# Which side chains suit the surface of a bS18 acetyltransferase?

A methionine projects from one of the target's strands, and a leucine and several aromatic side chains of the binder gather around it. The target is [ribosomal protein bS18]-alanine N-acetyltransferase from Acetobacteraceae, and the design is a 90-residue minibinder that meets it mainly through helices 3 and 4.

Target sequence: MELSAVGLEAARLLSVLHHAAFLGREPWDETAIGQILALQGVEAWLACVQGSSSEQGMVPVGFIISRYVMDEGEILSLGVHPDWQRRGIARSLLAHVVKRAQQNKATLFLEVRFSNEAAFGLYGQFGFQQVAVRRRYYEDGEDARLLRWSPG

Starting binder: NVNFDFDPALLGKLSPESKEILKESLALIKEGDLSFYSKNALVEFAKRMLEEGASLEEYEEFKKYVKKMIEEQKQLDFIIIGRPSRRDRQ

Backbone model:
């Protein structure tokens, strides 16, 4: 598996992966992702794996997008194509961003649905801790956990 | 809560120009529509600039950065508000 930094040139690819990972829910089309990638402090990483057949080369299968204000980073989106889930790709993307934050002495934060116990557990394994609740954060009225990771 | 208390002795060493720019920057941060954590990071960076004797030019660049972060947060929020909420991956 290979991880590579990407920029505006990857906006269409990231929109396709985002659409697949989030089952077609808006709003992150190519235009929106291009606008996000143009903001100062935004970083995007792409995960590529060897394709299913011996004839395929490396296939882009996942992404993580983050944004920094000074040394405070927010994970804006983390997604893996459904056909490649449960193979540790999300974990590898997150590990990469956490390693970079450790090296740069930066903190990270994100929101996760209260009901998403699997994601909460994954973030906990990396040392993210709940620091707040954002009431009725999601469209359906579900609360979010605000999670934070600090370099130790 | 974000701590906006700066060391008065260090503030007293600033030129009037740098002091005014710092004051303007802190007002922008306080009133800006930024997260608690972003505001805290900006204020802590400002405290380090004061402690390390930042130049007028550095204070000017900081103010420009604060303005840009506030404006770009509005752009990001517009994109998010007009779209479904973010979701984490398992």
């Amino acid at each position: 598996m290979e991880l590579s930094a990407v920029g505006l040139e990857a906006a269409r690819l990231l929109s396709v992966l985002h659409h697949a990972a989030f089952l077609g829910r808006e709003p992150w089309d190519e235009t929106a992702i291009g606008q996000i990638l143009a903001l100062q402090g935004v970083e995007a990483w792409l995960a590529c794996v060897q394709g299913s057949s011996s004839e395929q080369g490396m296939v882009p299968v996942g992404f993580i997008i983050s944004r920094y204000v000074m040394d405070e980073g927010e994970i804006l989106s983390l997604g893996v194509h459904p056909d490649w889930q449960r193979r540790g790709i999300a974990r590898s993307l997150l590990a990469h961003v956490v390693k970079r934050a450790q090296q740069n002495k930066a903190t990270l934060f994100l929101e996760v649905r209260f009901s998403n116990e699997a994601a909460f557990g994954l973030y906990g394994q990396f040392g993210f801790q709940q620091v707040a609740v954002r009431r009725r954060y999601y469209e359906d009225g579900e609360d979010a956990r605000l999670l934070r990771w600090s370099p130790g | 809560n974000v701590n906006f208390d700066f060391d008065p002795a260090l503030l007293g060493k600033l030129s009037p120009e740098s002091k005014e720019i710092l004051k303007e920057s802190l007002a922008l941060i306080k009133e800006g529509d930024l997260s608690f954590y972003s505001k805290n990071a900006l204020v802590e960076f400002a405290k380090r600039m004061l402690e390390e004797g930042a130049s007028l030019e550095e204070y000017e660049e900081f103010k420009k950065y604060v303005k840009k972060m506030i404006e770009e947060q509005k752009q990001l929020d517009f994109i998010i508000i007009g779209r479904p909420s973010r979701r984490d991956r398992q």

Nothing here is measured in a lab: structures and outcomes alike are computer predictions. Each trial changes the incumbent, the best design so far, and is judged against it.

## 1. E72D

Is E72D predicted to compromise binding relative to the starting design?

Result: No, it is an improvement, and it carries forward. On binder helix 4, E72 touches target L39, hydrogen-bonds to the backbone of target Q40 and forms a salt bridge with target R67. The shorter aspartate gives up only the salt bridge. The binder shifts, and its M69 backbone gains a hydrogen bond to target R67, so a better overall fit may outweigh the lost charge pair.

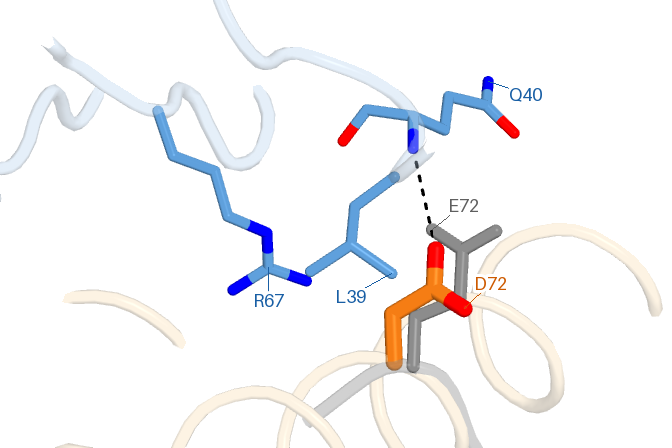
E72D beside target L39, Q40 and R67, with the old side chain gray, the new one orange and target residues blue. The close-ups each come from a single predicted structure, whose polar contacts are dashed; only those that persist from model to model count as bonds in the text.

## 2. L76H

Frankly, is L76H bad news for binding?

Result: Yes, predicted binding suffers greatly. Binder L76, on helix 4, nestles against target I36, L39 and L76. With histidine there, the binder cannot be placed reliably. A polar ring is probably a poor match for this aliphatic patch.

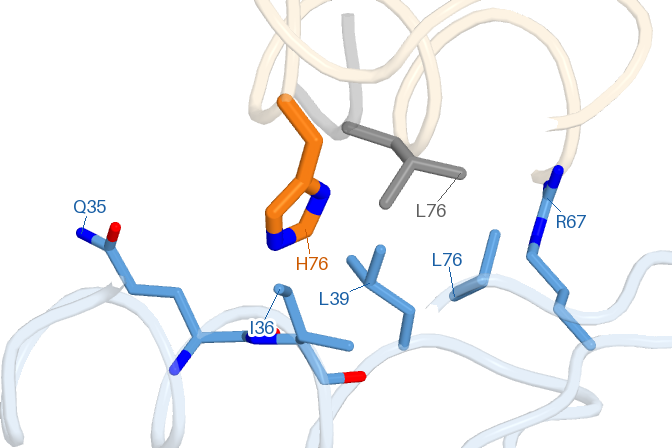
L76H laid onto the earlier design's pose, with target I36, L39 and L76.

## 3. Y37V

With Y37V, would you expect a stronger or a weaker binder?

Result: Weaker. In the incumbent, Y37 of helix 3 lies against target E72, F109 and R148. Valine reaches only F109, which suggests that the long aromatic side chain earns its place by spanning more of the target's strands.

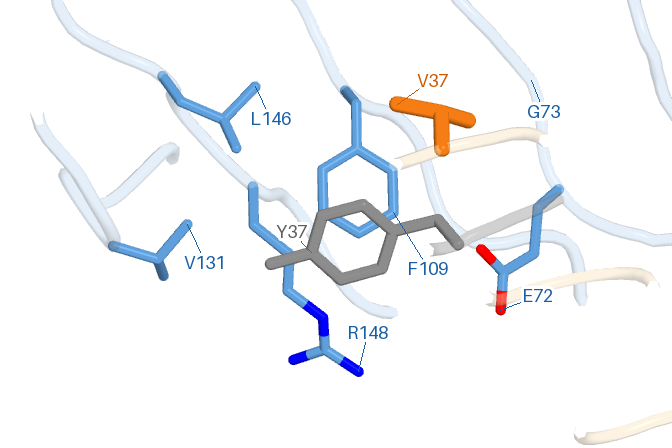
Y37V with target E72, F109, V131, L146 and R148.

## 4. I79L

Could you assess whether I79L makes a better or a worse predicted binder?

Result: Neither; it stays comparable, and the incumbent keeps I79. Both isomers reach from binder helix 4 to A32, Q35 and I36 on a target helix. Although the pose moves, leucine appears to supply equivalent nonpolar bulk.

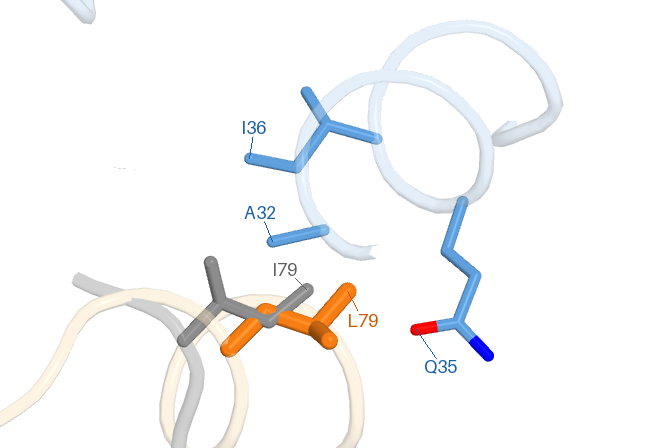
I79L with target A32, Q35 and I36.

## 5. A41R

How does the A41R variant bind compared with the incumbent?

Result: It is predicted to bind far more weakly. Binder A41, on helix 3, just grazes target V69, M70, D71 and E72, and the arginine variant yields no dependable arrangement of the complex. The nearby acids could attract a positive charge, but there is probably too little room for so long a side chain.

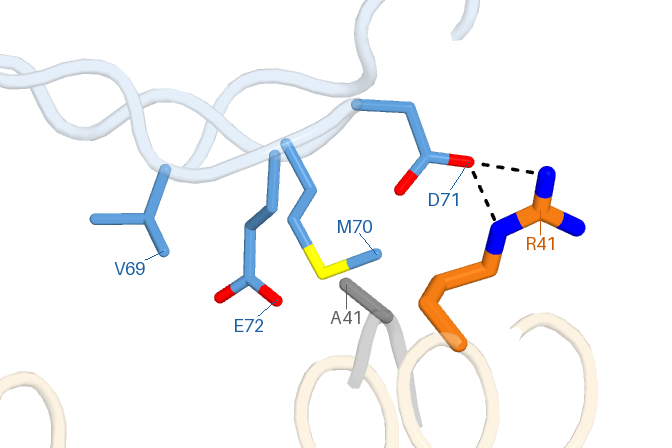
A41R with target V69, M70, D71 and E72.

## 6. I79V

Does I79V compromise predicted binding relative to the incumbent?

Result: Yes, it does. Valine on helix 4 still meets target A32, Q35 and I36, so no lost partner explains the drop. Since leucine is tolerated and valine is a carbon smaller, the position may need enough volume to make those contacts snug.

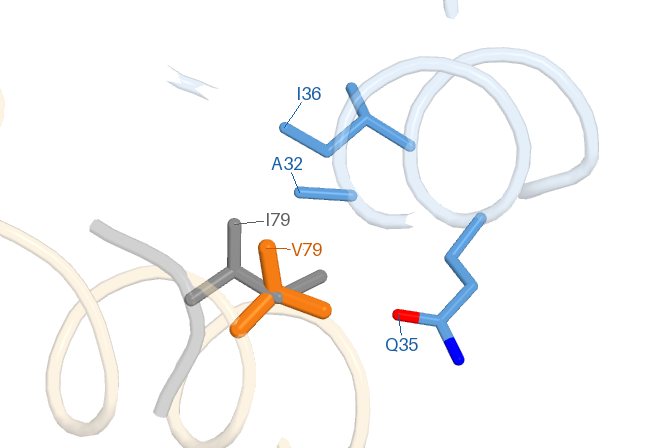
I79V with target A32, Q35 and I36.

## 7. Q73E

In plain terms, is Q73E bad news for binding?

Result: Yes, modelled binding falls sharply. Binder Q73, on helix 4, hydrogen-bonds to target R67. Glutamate might seem a natural partner for arginine, yet the variant's position on the target becomes uncertain. The contacts do not say why; the cost of partly burying a charge near binder D72 is one possibility.

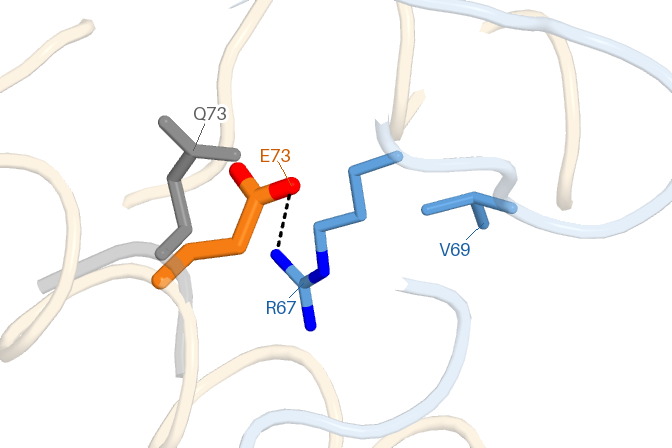
Q73E with target R67 and V69.

## 8. A41L

If A41L is made, is the predicted binder stronger or weaker?

Result: Much weaker. Alanine's light touch on the target stretch from V69 to E72 gives way to a complex that cannot be modelled with confidence. Nonpolar leucine fares as poorly as charged arginine, pointing to size as the likely problem at this spot on helix 3.

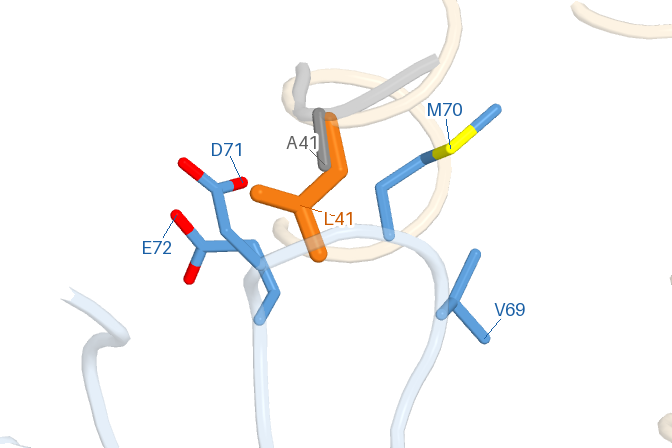
A41L laid onto the earlier design's pose, with target V69, M70, D71 and E72.

## 9. R87N

Would you judge that R87N turns this into a better or a worse binder?

Result: Neither; predicted binding is about the same, and the change is not kept. Binder position 87 lies in the loop after helix 4, where neither arginine nor asparagine holds a lasting contact with the target in this trial. The pose shifts with no evident benefit.

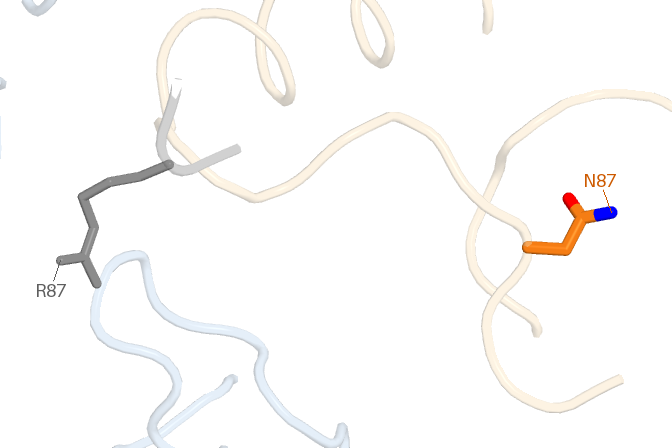
R87N with the old binder laid onto the new pose and no target residue near enough to draw.

## 10. L76Y

How would you describe binding of the L76Y variant next to the incumbent?

Result: It is computed to be far weaker. Binder L76 fits against target I36, L39 and L76, whereas tyrosine leaves no trustworthy binding mode. Together with histidine, this suggests that the patch poorly accommodates rigid rings bearing polar groups, though shape and polarity are not separated.

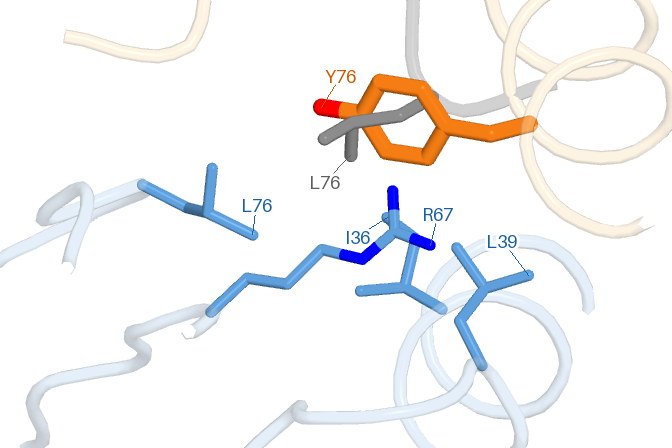
L76Y with target I36, L39, R67 and L76.

## 11. E44R

Is E44R expected to compromise binding relative to the incumbent?

Result: No, it improves it, and the variant becomes the incumbent. Binder E44, on helix 3, has no consistent partner on the target. Arginine forms a salt bridge with target D71 as the pose adjusts. Facing an acidic stretch with a long, positive side chain instead of another acid plausibly accounts for the gain.

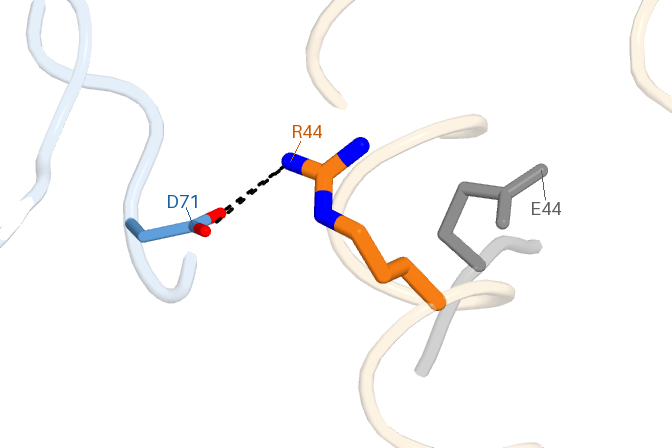
E44R with target D71.

## 12. S85E

Candidly, is S85E bad news for binding?

Result: No, the prediction is neutral, and S85 stays. Neither serine nor glutamate engages the target steadily from this binder loop position. A salt bridge between binder R83 and target E74 disappears, hinting that this pair contributes little.

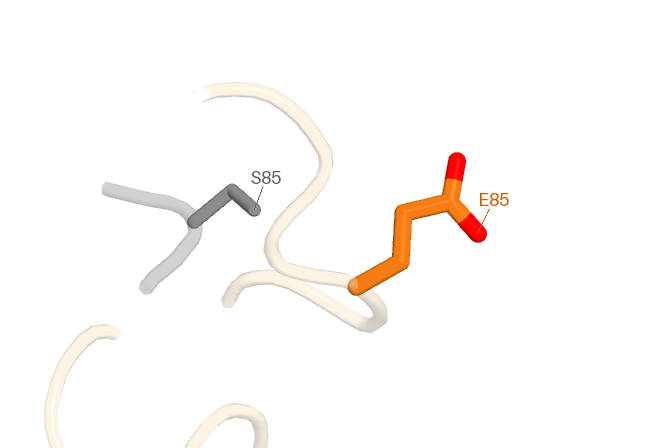
S85E with the old binder laid onto the new pose and no target residue within drawing range.

## 13. F45H+I81F

With F45H+I81F, would you call the predicted binder stronger or weaker?

Result: Stronger, and both changes carry forward. On binder helix 3, histidine rests against target M70 as phenylalanine does. On helix 4, I81 has no regular contact, while F81 reaches target Y137. The pose moves, and binder R83 loses its salt bridge to target E74. The new aromatic contact is an appealing explanation, but neither change is tested alone, so the credit belongs to the pair.

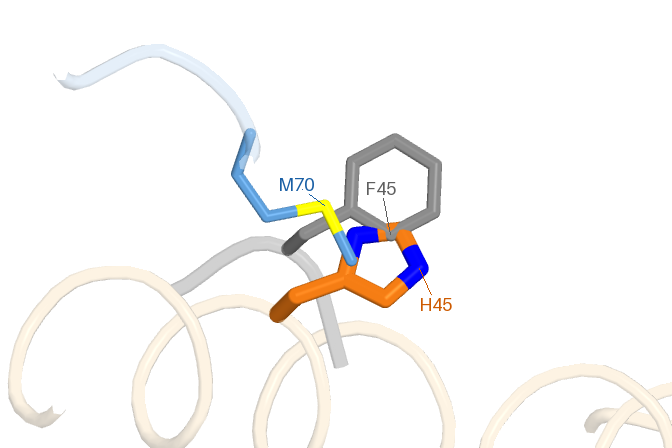
F45H with target M70.

## 14. M69V

Could you weigh whether M69V gives a better or a worse binder?

Result: A better one by prediction, and the new incumbent. Binder M69, on helix 4, touches target Q40 and V69. Valine drops the Q40 contact but keeps target V69 and the backbone hydrogen bond to target R67. A compact side chain may fit more easily, although the contacts show no clear gain. Binder R87 even comes close to the similarly charged target R134.

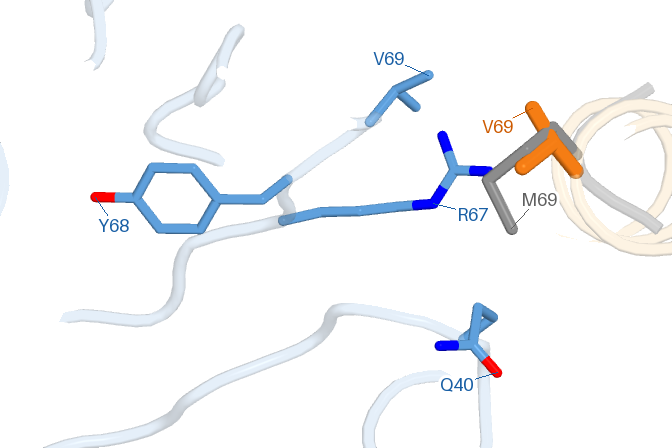
M69V with target Q40, R67, Y68 and V69.

## 15. L42V+Y65K

How does the L42V+Y65K variant bind compared with the incumbent?

Result: It is expected to bind far more weakly. On binder helix 3, shortening L42 loses target V69. On helix 4, replacing Y65 loses contact with target Q40 and the hydrogen bond to the backbone of target M70. Both new residues still touch M70.

Elsewhere, binder Y37 gains target V131 and binder R87 leaves target R134, without rescuing the design. Thinner packing around the methionine's strand probably matters, but the loss cannot be assigned to either change.

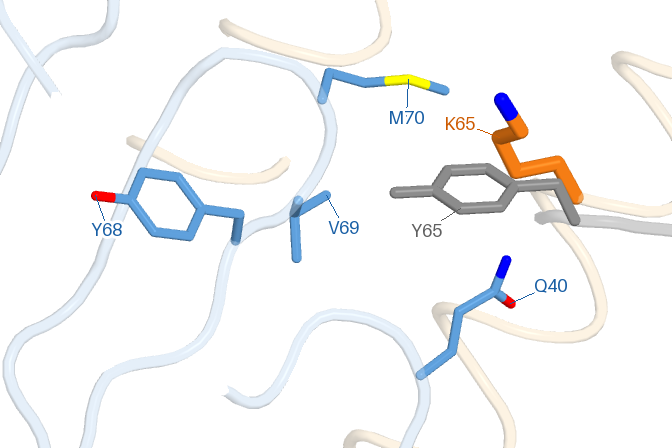
Y65K with target Q40, Y68, V69 and M70.

## 16. V69E+Q75W

Does V69E+Q75W compromise modelled binding relative to the incumbent?

Result: Yes, severely. Both changes lie on binder helix 4. E69 still touches target V69 and adds a hydrogen bond to target Q40 and a salt bridge with target R67, though the backbone bond to R67 goes. Binder Q75 rests on target L39, whereas W75 only brushes target Q35 and L39.

Binder L76 also trades target I36 for R67, and binder R87 moves away from target R134. The new polar contacts may not repay disturbed packing or a partly buried charge, and either change could be responsible.

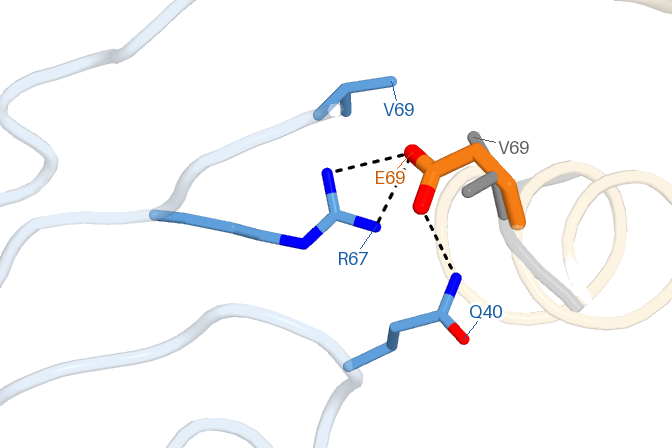
V69E with target Q40, R67 and V69.

## 17. D72K

Put simply, is D72K bad news for binding?

Result: Yes, predicted binding drops steeply. Binder D72, on helix 4, touches target L39 and hydrogen-bonds to the backbone of target Q40. With lysine, no convincing complex emerges. Its greater length and its positive charge beside target R67 are both plausible causes.

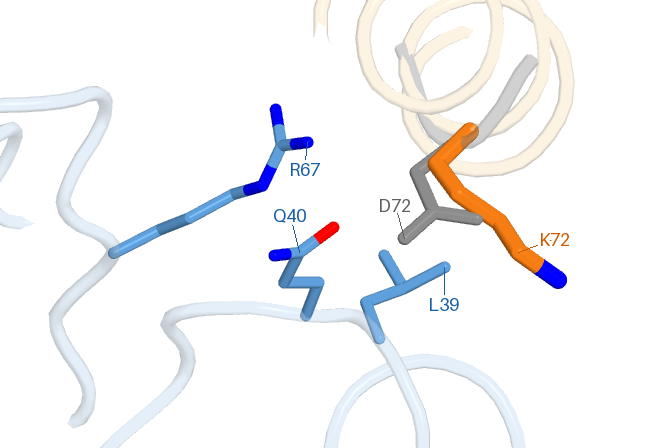
D72K with target L39, Q40 and R67.

## Which design comes out on top?

The best design carries E44R+F45H+M69V+D72 in place of E72, together with I81F. Its interface is modelled with confidence, and it is predicted to bind far better than the start.

Final binder: NVNFDFDPALLGKLSPESKEILKESLALIKEGDLSFYSKNALVRHAKRMLEEGASLEEYEEFKKYVKKVIEDQKQLDFIIFGRPSRRDRQ

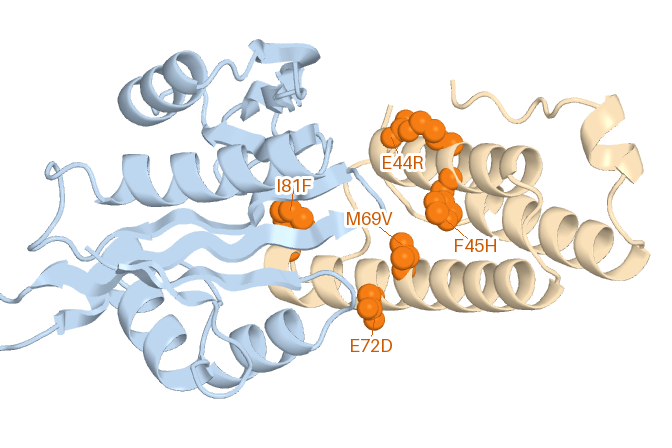
The whole final complex, with the target pale blue, the binder pale orange and side chains that differ from the start as orange spheres.

## What does this target want from a binder?

The predictions favor aliphatic side chains on the target's helical patch: leucine at binder position 76 against target I36, L39 and L76, and isoleucine or leucine at 79. Around target V69 and M70, they favor keeping binder L42 and Y65, tested only as a pair, in a cluster that includes H45 and F62. Binder Y37 offers useful reach across the strands, and F81 against target Y137 is favored in company with H45.

Close to the target's strand from R67 to E72, smaller residues do better: alanine at binder position 41 and valine at 69. The preferred polar residues are aspartate at 72 by the backbone of target Q40, neutral glutamine at 73 by target R67, and arginine at 44, which pairs with target D71 and E72 in the final model. The changes tried at binder loop positions 85 and 87 make little difference.

On the binder, the predictions argue against bulk at 41, polar rings at 76, valine at 37 or 79, lysine at 72 and glutamate at 73, as well as L42V+Y65K and V69E+Q75W. An opposite charge nearby on the target is not enough to justify a charged side chain; it appears to help only where the surrounding fit is preserved.